Engineer: What surface does this nanobody cover on its target, a nuclear transport factor 2 family protein from Alphaproteobacteria?

The target sequence is: MSNFEDLKAISAVAKLYFDGTHYSDGDKMERAFAEGCQIIGKTMREERDDWIASIRKRPSPDSKGAAYDYEIQAITIDNGVATAKLLTPINGMVFTDIMTLLKGEDGVWRVFAKVFYRQK

The starting nanobody is: QVQLVESGGGLVQPGGSLRLSCAASRSFDDLLYMGWYRQAPGKERESVASHFIGGFIYYADSVKGRFTISRDNAKNTVYLQMNSLKPEDTAVYYCTTEDDESGIQSWGQGTQVTVSS

Modelled complex:
């Protein structure tokens, strides 16, 4: 029962991320990603605020006619810690995102790190 | 608001199968999930299965391996295939969805499933 409520909350965080990236909505990104969150790829590392600023500036995938094809492939929850594995097709590329989440003392789940890998 | 209409309930013998359908009155592009709850007499309503945005699927432990949820986005319809039914599955089954921003749930009127020999 409580696990289902956390699944809903974590899925809502993922939806904020999908909407944030798809519509270039930095406010939704700030709701999903904790302050100080690190965005880490094989050859890059970027702090949350810089990353979100770049998303706000780009033409949105929606404005280019991109399909909304984001996936949640797995969620694992252990008390107030979770991971989410996502598939994100963005700008002709396909990424695997592994997100680590914490449930804050305010009861709100947020992403504290996103590690990603470009599949194509 | 979103209106949800369930169908496919009925009386079935133990070990039998039923397929429930839930049709929505309009598109759910901003919905967090579509899913099924059930309520047996004298018990609290419980989540059975849900199909979340992004394709993640939840099943309650009591139904894993027996029930399969699926979704047809073109028809705004979610299905629950219920196999190997047991008397313990007897309940009113409700289709539900939830708006991700407001948290407001919409509920169908329910469809009765009775598993009895």
């Amino acid at each position: 029962m409580s696990n289902f409520e956390d699944l809903k909350a974590i899925s809502a965080v993922a939806k904020l991320y999908f909407d944030g990236t798809h519509y270039s909505d930095g406010d939704k990104m700030e709701r999903a990603f904790a302050e100080g969150c690190q965005i880490i790829g094989k050859t890059m590392r970027e702090e949350r605020d810089d990353w979100i600023a770049s998303i706000r500036k780009r033409p949105s995938p929606d404005s280019k006619g991109a399909a909304y094809d984001y996936e949640i492939q797995a969620i694992t929850i252990d008390n107030g810690v979770a991971t989410a594995k996502l598939l994100t097709p963005i700008n002709g590329m396909v990424f695997t995102d592994i997100m680590t989440l914490l449930k804050g003392e305010d009861g709100v789940w947020r992403v504290f790190a996103k590690v990603f890998y470009r599949q194509k | 608001q979103v209106q949800l209409v369930e169908s496919g309930g009925g009386l079935v013998q133990p070990g039998g199968s039923l397929r429930l359908s839930c049709a929505a009155s309009r598109s759910f592009d901003d919905l967090l999930y579509m899913g099924w709850y059930r309520q047996a007499p004298g018990k609290e309503r419980e989540s059975v299965a849900s199909h979340f945005i992004g394709g993640f699927i939840y099943y309650a432990d009591s139904v894993k391996g027996r029930f399969t949820i699926s979704r047809d986005n073109a028809k705004n319809t979610v299905y629950l295939q219920m196999n190997s039914l047991k008397p313990e599955d007897t309940a009113v089954y409700y289709c539900t969805t939830e708006d991700d921003e407001s948290g407001i749930q919409s509920w169908g009127q329910g469809t009765q499933v009775t598993v009895s020999s």

Analyst: It covers one face of a helix near the target's N-terminus and a neighboring strand. The helix presents hydrophobic F4 and L7, small S11 and A12, and positively charged K8 and K15; the strand contributes I72, A74 and I75. The binder's CDR2 spans both, while CDR1 and CDR3 meet the helix. Numbering is sequential along each chain, not an antibody scheme. All structures and binding effects here are computed, not measured.

Engineer: Each round changes the best design so far, the reference. Is S50L with I53K a gain in affinity?

Analyst: No, predicted affinity falls. In CDR2, L50 meets target F4 as serine did, but K53 leaves target K15 for E71, perhaps favoring the opposite charge. The pose shifts, and despite new contacts elsewhere, binder L32 loses its hold on the helix.

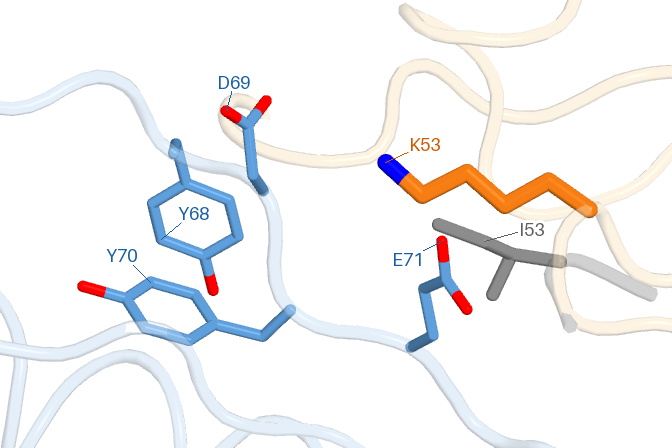
I53K near target Y70 and E71, with the old binder laid onto the new pose, the old side chain gray, the new one orange and target residues blue. Each close-up shows one of several predicted models, with close polar atoms joined by dashes; the description keeps to bonds found in a majority of the models.

Engineer: Does I53K with Y58W bind more tightly or more loosely than the reference?

Analyst: Much more loosely, by prediction, and the model cannot place the binder reliably. I53 lies against target K15, where another lysine could be repelled. Tryptophan might also crowd Y58's spot beside target F4 and L7.

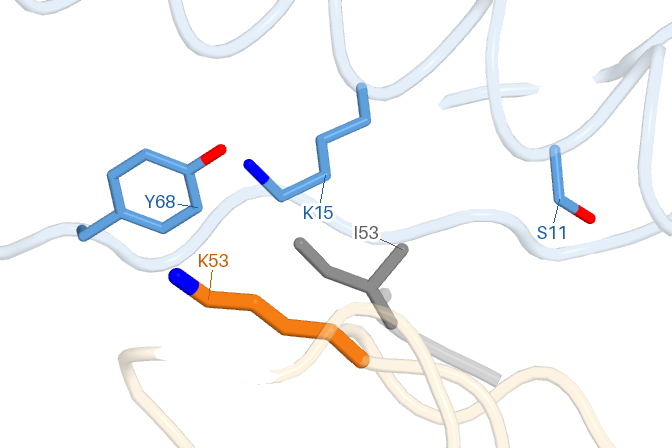
I53K laid onto the earlier pose, with target S11, K15 and Y68.

Engineer: Does F52Y with D100Y make a better binder?

Analyst: No, a far poorer one in the prediction, with no dependable pose. F52 nestles among target F4, L7, K8 and S11, possibly leaving no room for a hydroxyl. D100Y replaces CDR3's salt bridge to target K15 with a bulky ring. Either could be responsible.

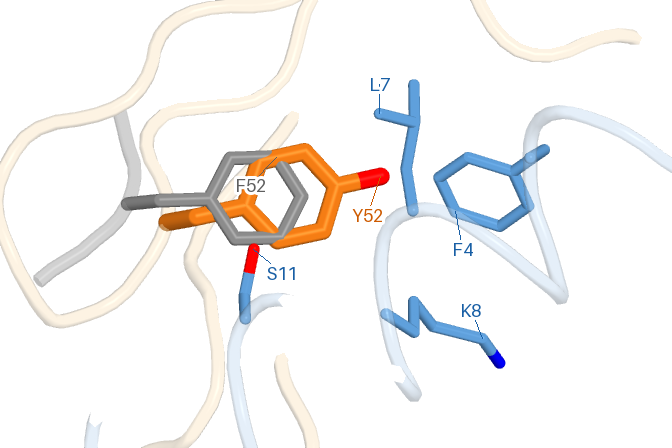
F52Y with target F4, L7, K8 and S11.

Engineer: What's the likely effect of F56M with E98D?

Analyst: A predicted loss in binding. Methionine keeps the ring's contacts with target L7, I72 and I75 but misses A74, so it may cover that hydrophobic patch less well. The shorter D98 still pairs with target K8, though binder E101 loses its salt bridge to target R31.

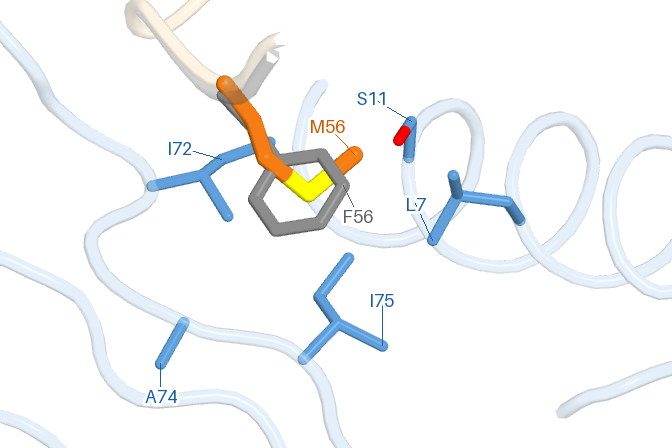
F56M with target L7, I72, A74 and I75.

Engineer: Do S50I and F56K leave binding intact?

Analyst: No, they are predicted to impair it. K56 reaches target L7 and I72 but gives up A74 and I75, and brings charge to an oily patch. I50 still meets target F4, but framework residues Y37 and S47 lose it, as though the larger side chain nudges them away.

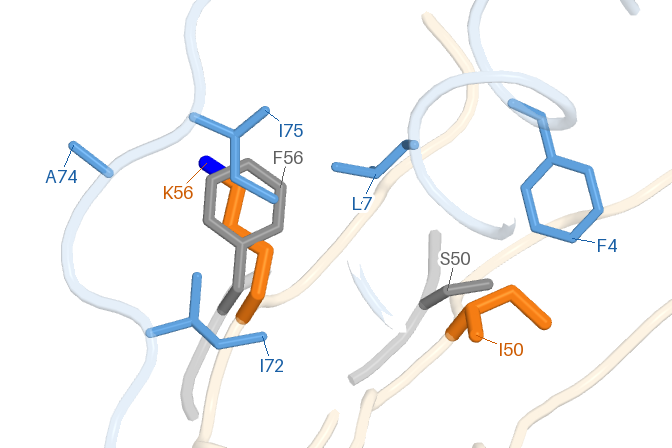
F56K and S50I with target F4, L7, I72, A74 and I75.

Engineer: How does Y33K with G54E look for binding?

Analyst: Very poor; predicted binding deteriorates sharply and the placement is uncertain. In CDR1, Y33 rests against target F4 and K8, so lysine would bring like charges together. G54 makes a backbone hydrogen bond with target I72, a close approach that may not accommodate glutamate.

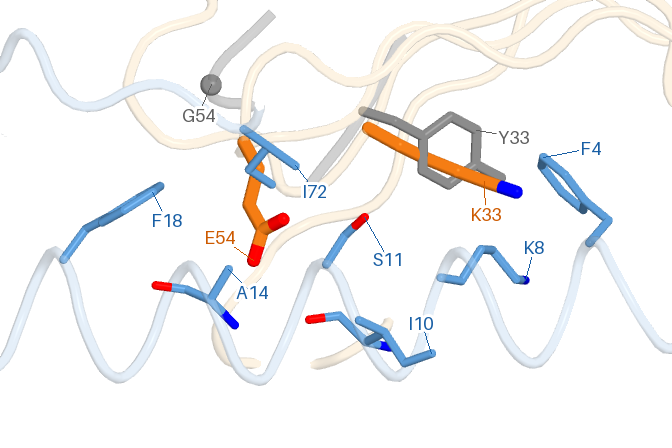
G54E and Y33K laid onto the earlier pose, with target F4, K8, F18 and I72.

Engineer: Do Y33F and F56Y raise affinity?

Analyst: Yes, predicted affinity improves, and both carry into the new reference. F33 keeps target K8 but loses F4, and binder L32 slips off K8. Y56 covers target L7, I72, A74 and I75, just as phenylalanine did. These contacts don't explain the gain or show which change supplies it.

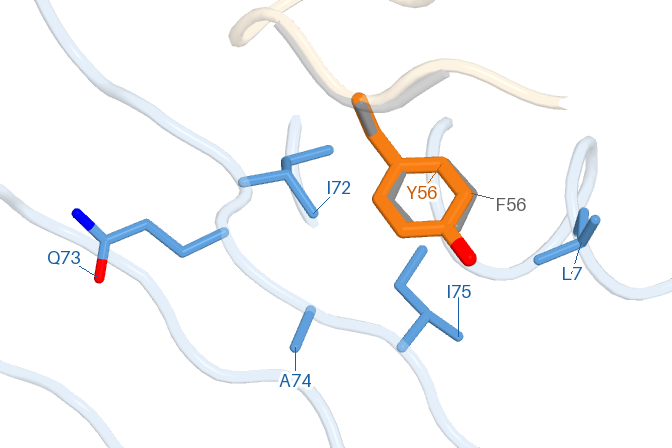
F56Y with target L7, I72, Q73, A74 and I75.

Engineer: Is F33Y with G54Q tighter or looser?

Analyst: Far looser, as modeled. Y33 regains target F4, while Q54 keeps the backbone bond and adds contact with target F18, E71 and I72. Binder E101 also ends up near the like-charged target D19. Since Y33 merely restores the starting residue, I suspect glutamine strains a spot suited to glycine.

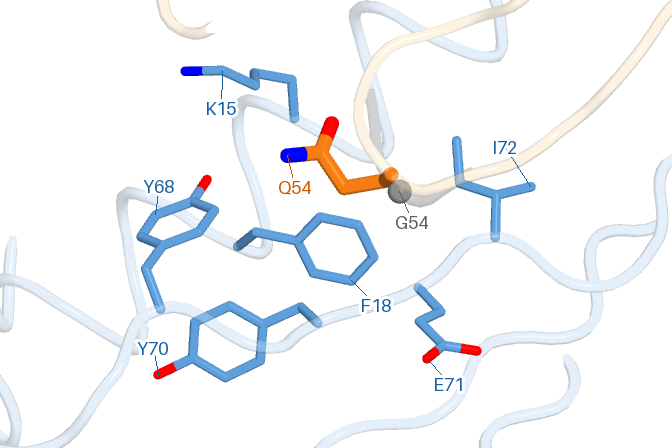
G54Q with target F18, E71 and I72.

Engineer: Is the version with D100A and Q105E a better binder?

Analyst: Yes, it's predicted to be better and becomes the reference. A100 still touches target K15, giving up the salt bridge but also a possible repulsion from target D19. Q105 only grazed target K8, whereas E105 forms a salt bridge with it. Binder L32 regains K8, and I53 adds target F18 and I72. CDR3's negative charge seems better placed, though neither change is tested alone.

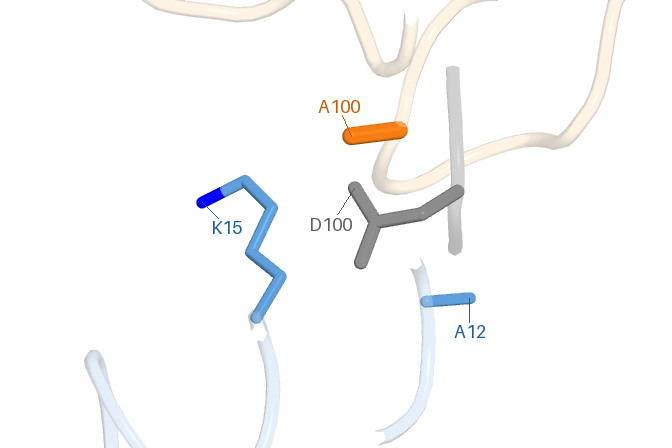
D100A with target A12 and K15.

Engineer: What should I expect from F52G with E98M?

Analyst: A large predicted loss in binding, with no trustworthy pose. Glycine removes the ring that lies against target F4, L7, K8 and S11, probably leaving a hole at the center of the interface. Methionine also cannot keep E98's salt bridge to K8.

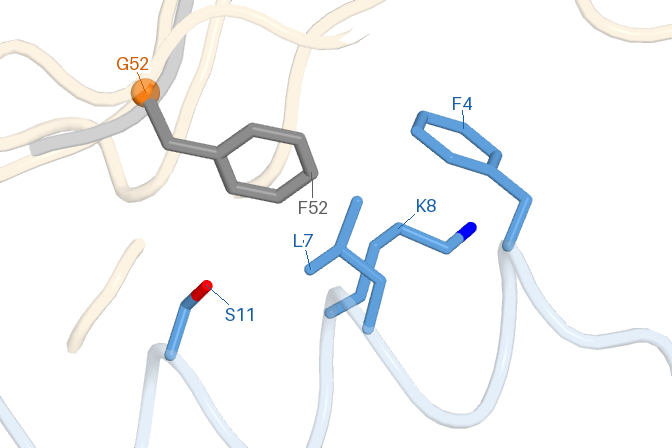
F52G with target F4, L7, K8 and S11.

Engineer: Does binding survive L32D with Y56L?

Analyst: It is severely impaired in the prediction. L32 lies along target K8, S11 and A12, whereas aspartate only skims A12 and K15, suggesting this spot prefers a nonpolar side chain. L56 misses target A74, and binder I53 loses target F18 and I72. New polar contacts elsewhere don't compensate.

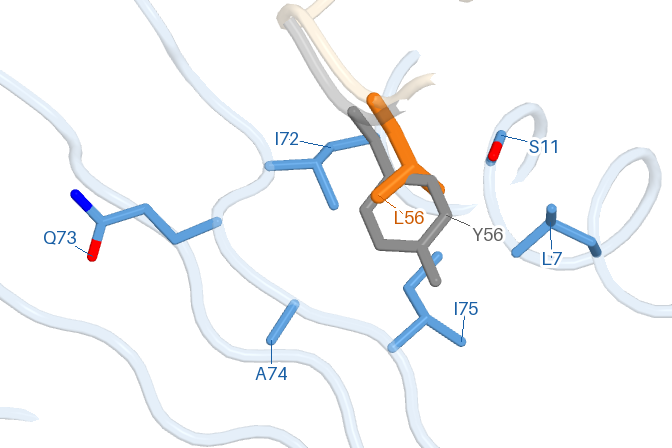
Y56L with target L7, I72, A74 and I75.

Engineer: How do I53L and Y56F look?

Analyst: Poor; modeled binding declines. L53 retains target K15 and F18 but loses I72, so isoleucine's branching may fit better between helix and strand. F56 touches the same residues as tyrosine, leaving any role for the hydroxyl unexplained.

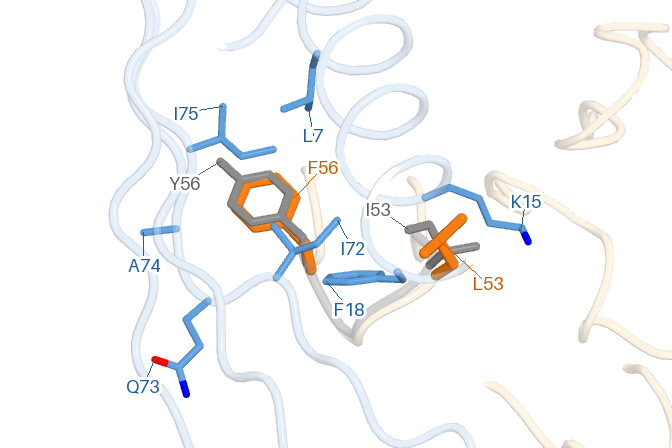
Y56F and I53L with target L7, K15, F18, I72 and I75.

Engineer: Is there an affinity gain from G54S with Y56W?

Analyst: No, predicted affinity drops steeply, and the model finds no convincing pose. Even serine may be too large where G54 bonds to the backbone of target I72. Tryptophan could also overfill Y56's place over target L7, A74 and I75.

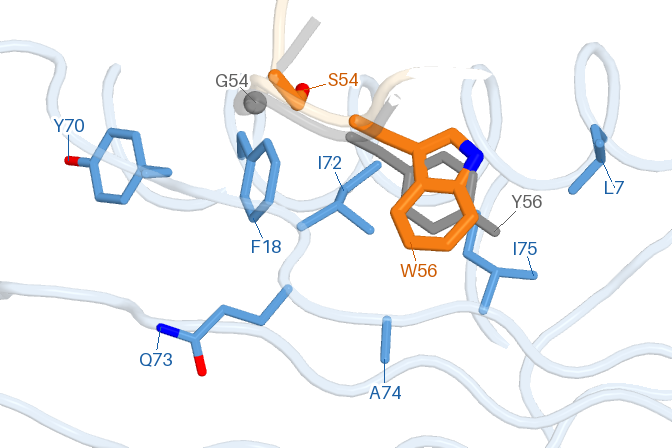
Y56W and G54S with target L7, F18, I72, A74 and I75.

Engineer: Do S50I and E98D tighten or loosen binding?

Analyst: They loosen it greatly, according to the model. I50 keeps target F4 and D98 keeps its salt bridge to target K8, but their neighbors suffer: binder S47 loses F4, E105 loses its bridge to K8, and I53 loses target I72. Preserving a residue's own contacts evidently isn't enough.

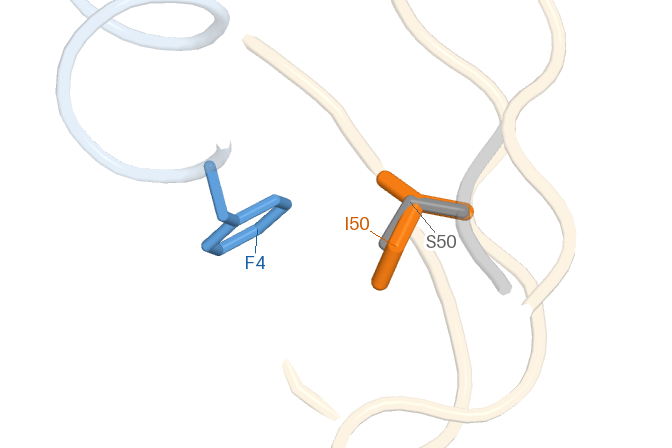
S50I with target F4.

Engineer: Does I53S with Y56I outperform the reference?

Analyst: No, it's predicted to be a much poorer binder. Serine only brushes target K15 and abandons F18 and I72, probably leaving hydrophobic surface uncovered. I56 reaches the same residues as tyrosine, though without a flat ring. The bridge from binder E105 to target K8 also disappears.

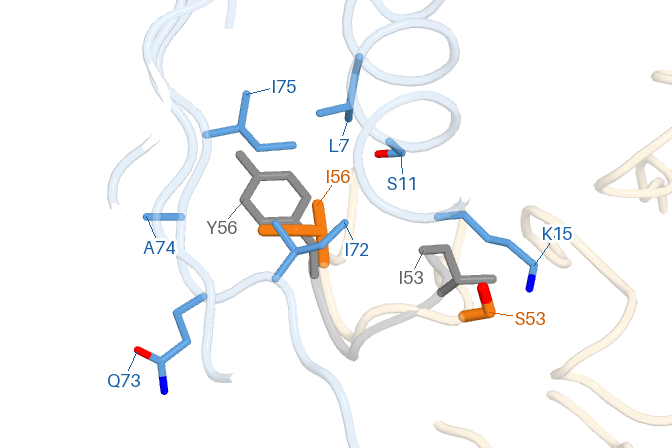
Y56I and I53S with target L7, K15, I72, A74 and I75.

Engineer: What's the likely result of Y56F with A100T?

Analyst: Binding is predicted to weaken. F56 keeps tyrosine's partners, and T100 meets target K15 as alanine does, so the contacts offer no explanation. Both rounds containing Y56F fall behind, which hints that tyrosine is preferred, but each includes another change.

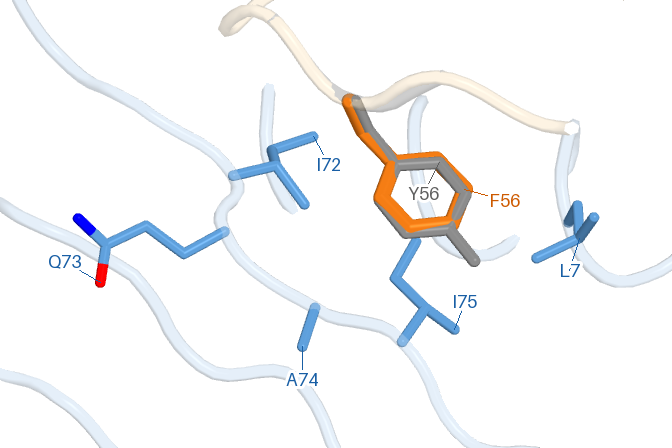
Y56F with target L7, I72, A74 and I75.

Engineer: Do L32I and G55A preserve binding?

Analyst: No, predicted binding is badly impaired. I32 keeps target S11 and A12 but loses K8. In CDR2, G55 grazes target I72, and alanine grazes E71 too. Binder G54 loses its backbone bond to I72 and Y56 loses target I75, so the loop may be unseated, though by which change is unclear.

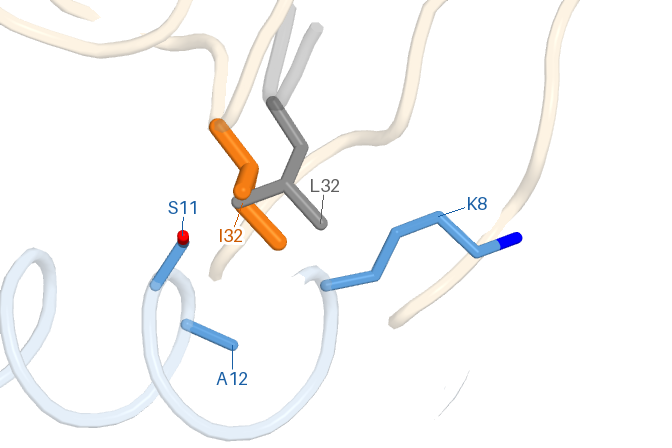
L32I with target K8, S11 and A12.

Engineer: How does G55N with E98Q look?

Analyst: Promising: predicted binding improves, and both changes are kept. N55 lightly touches target E71 and I72, as alanine did, but G54's backbone bond survives. Asparagine tolerates glycine-like backbone shapes, which might explain the difference. Q98 gives up its salt bridge and only grazes target K8, which still pairs with binder E105. Binder F33 loses an intermittent contact with target F4. The contacts don't account for the gain.

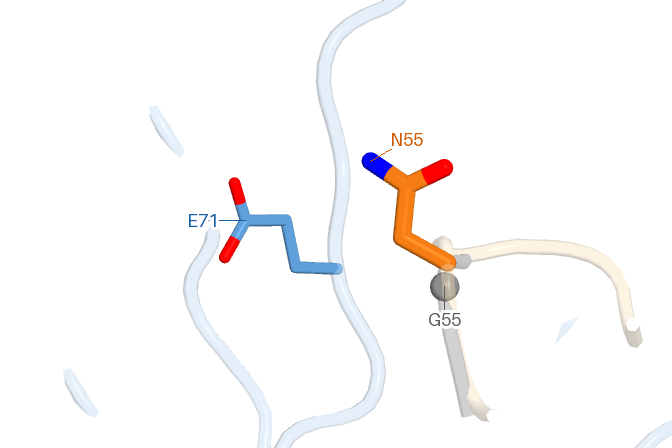
G55N with target E71.

Engineer: Which design is best overall?

Analyst: The one carrying Y33F, G55N, F56Y, E98Q, D100A and Q105E. It is predicted to bind far better than the start, with a confidently modeled interface.

Its sequence is: QVQLVESGGGLVQPGGSLRLSCAASRSFDDLLFMGWYRQAPGKERESVASHFIGNYIYYADSVKGRFTISRDNAKNTVYLQMNSLKPEDTAVYYCTTQDAESGIESWGQGTQVTVSS

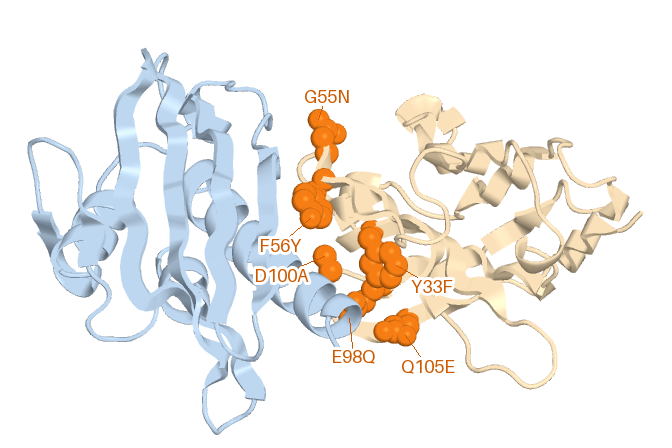
The whole final complex, with the target pale blue, the binder pale orange and side chains that differ from the start as orange spheres.

Engineer: So what does this target want from a binder?

Analyst: The predictions favor hydrophobic coverage of the helix and strand, though paired changes make each preference an inference. On the binder, that means F52 and Y58 over target F4 and L7, and an aromatic at 56, preferably tyrosine, reaching from L7 to I75. L32 and F33 lie along the helix, I53 spans target K15, F18 and I72, and G54 bonds to the strand's backbone, with asparagine accepted beside it at 55. A small serine at 50 seems to let binder Y37 and S47 share target F4.

For charge, the predictions favor E105 pairing with target K8, despite the nearby target E5, alongside neutral Q98 and a small A100 against target K15. They argue against any side chain at 54, bulk at 50, replacing F52 or I53, and charged residues at 32, 33 or 56.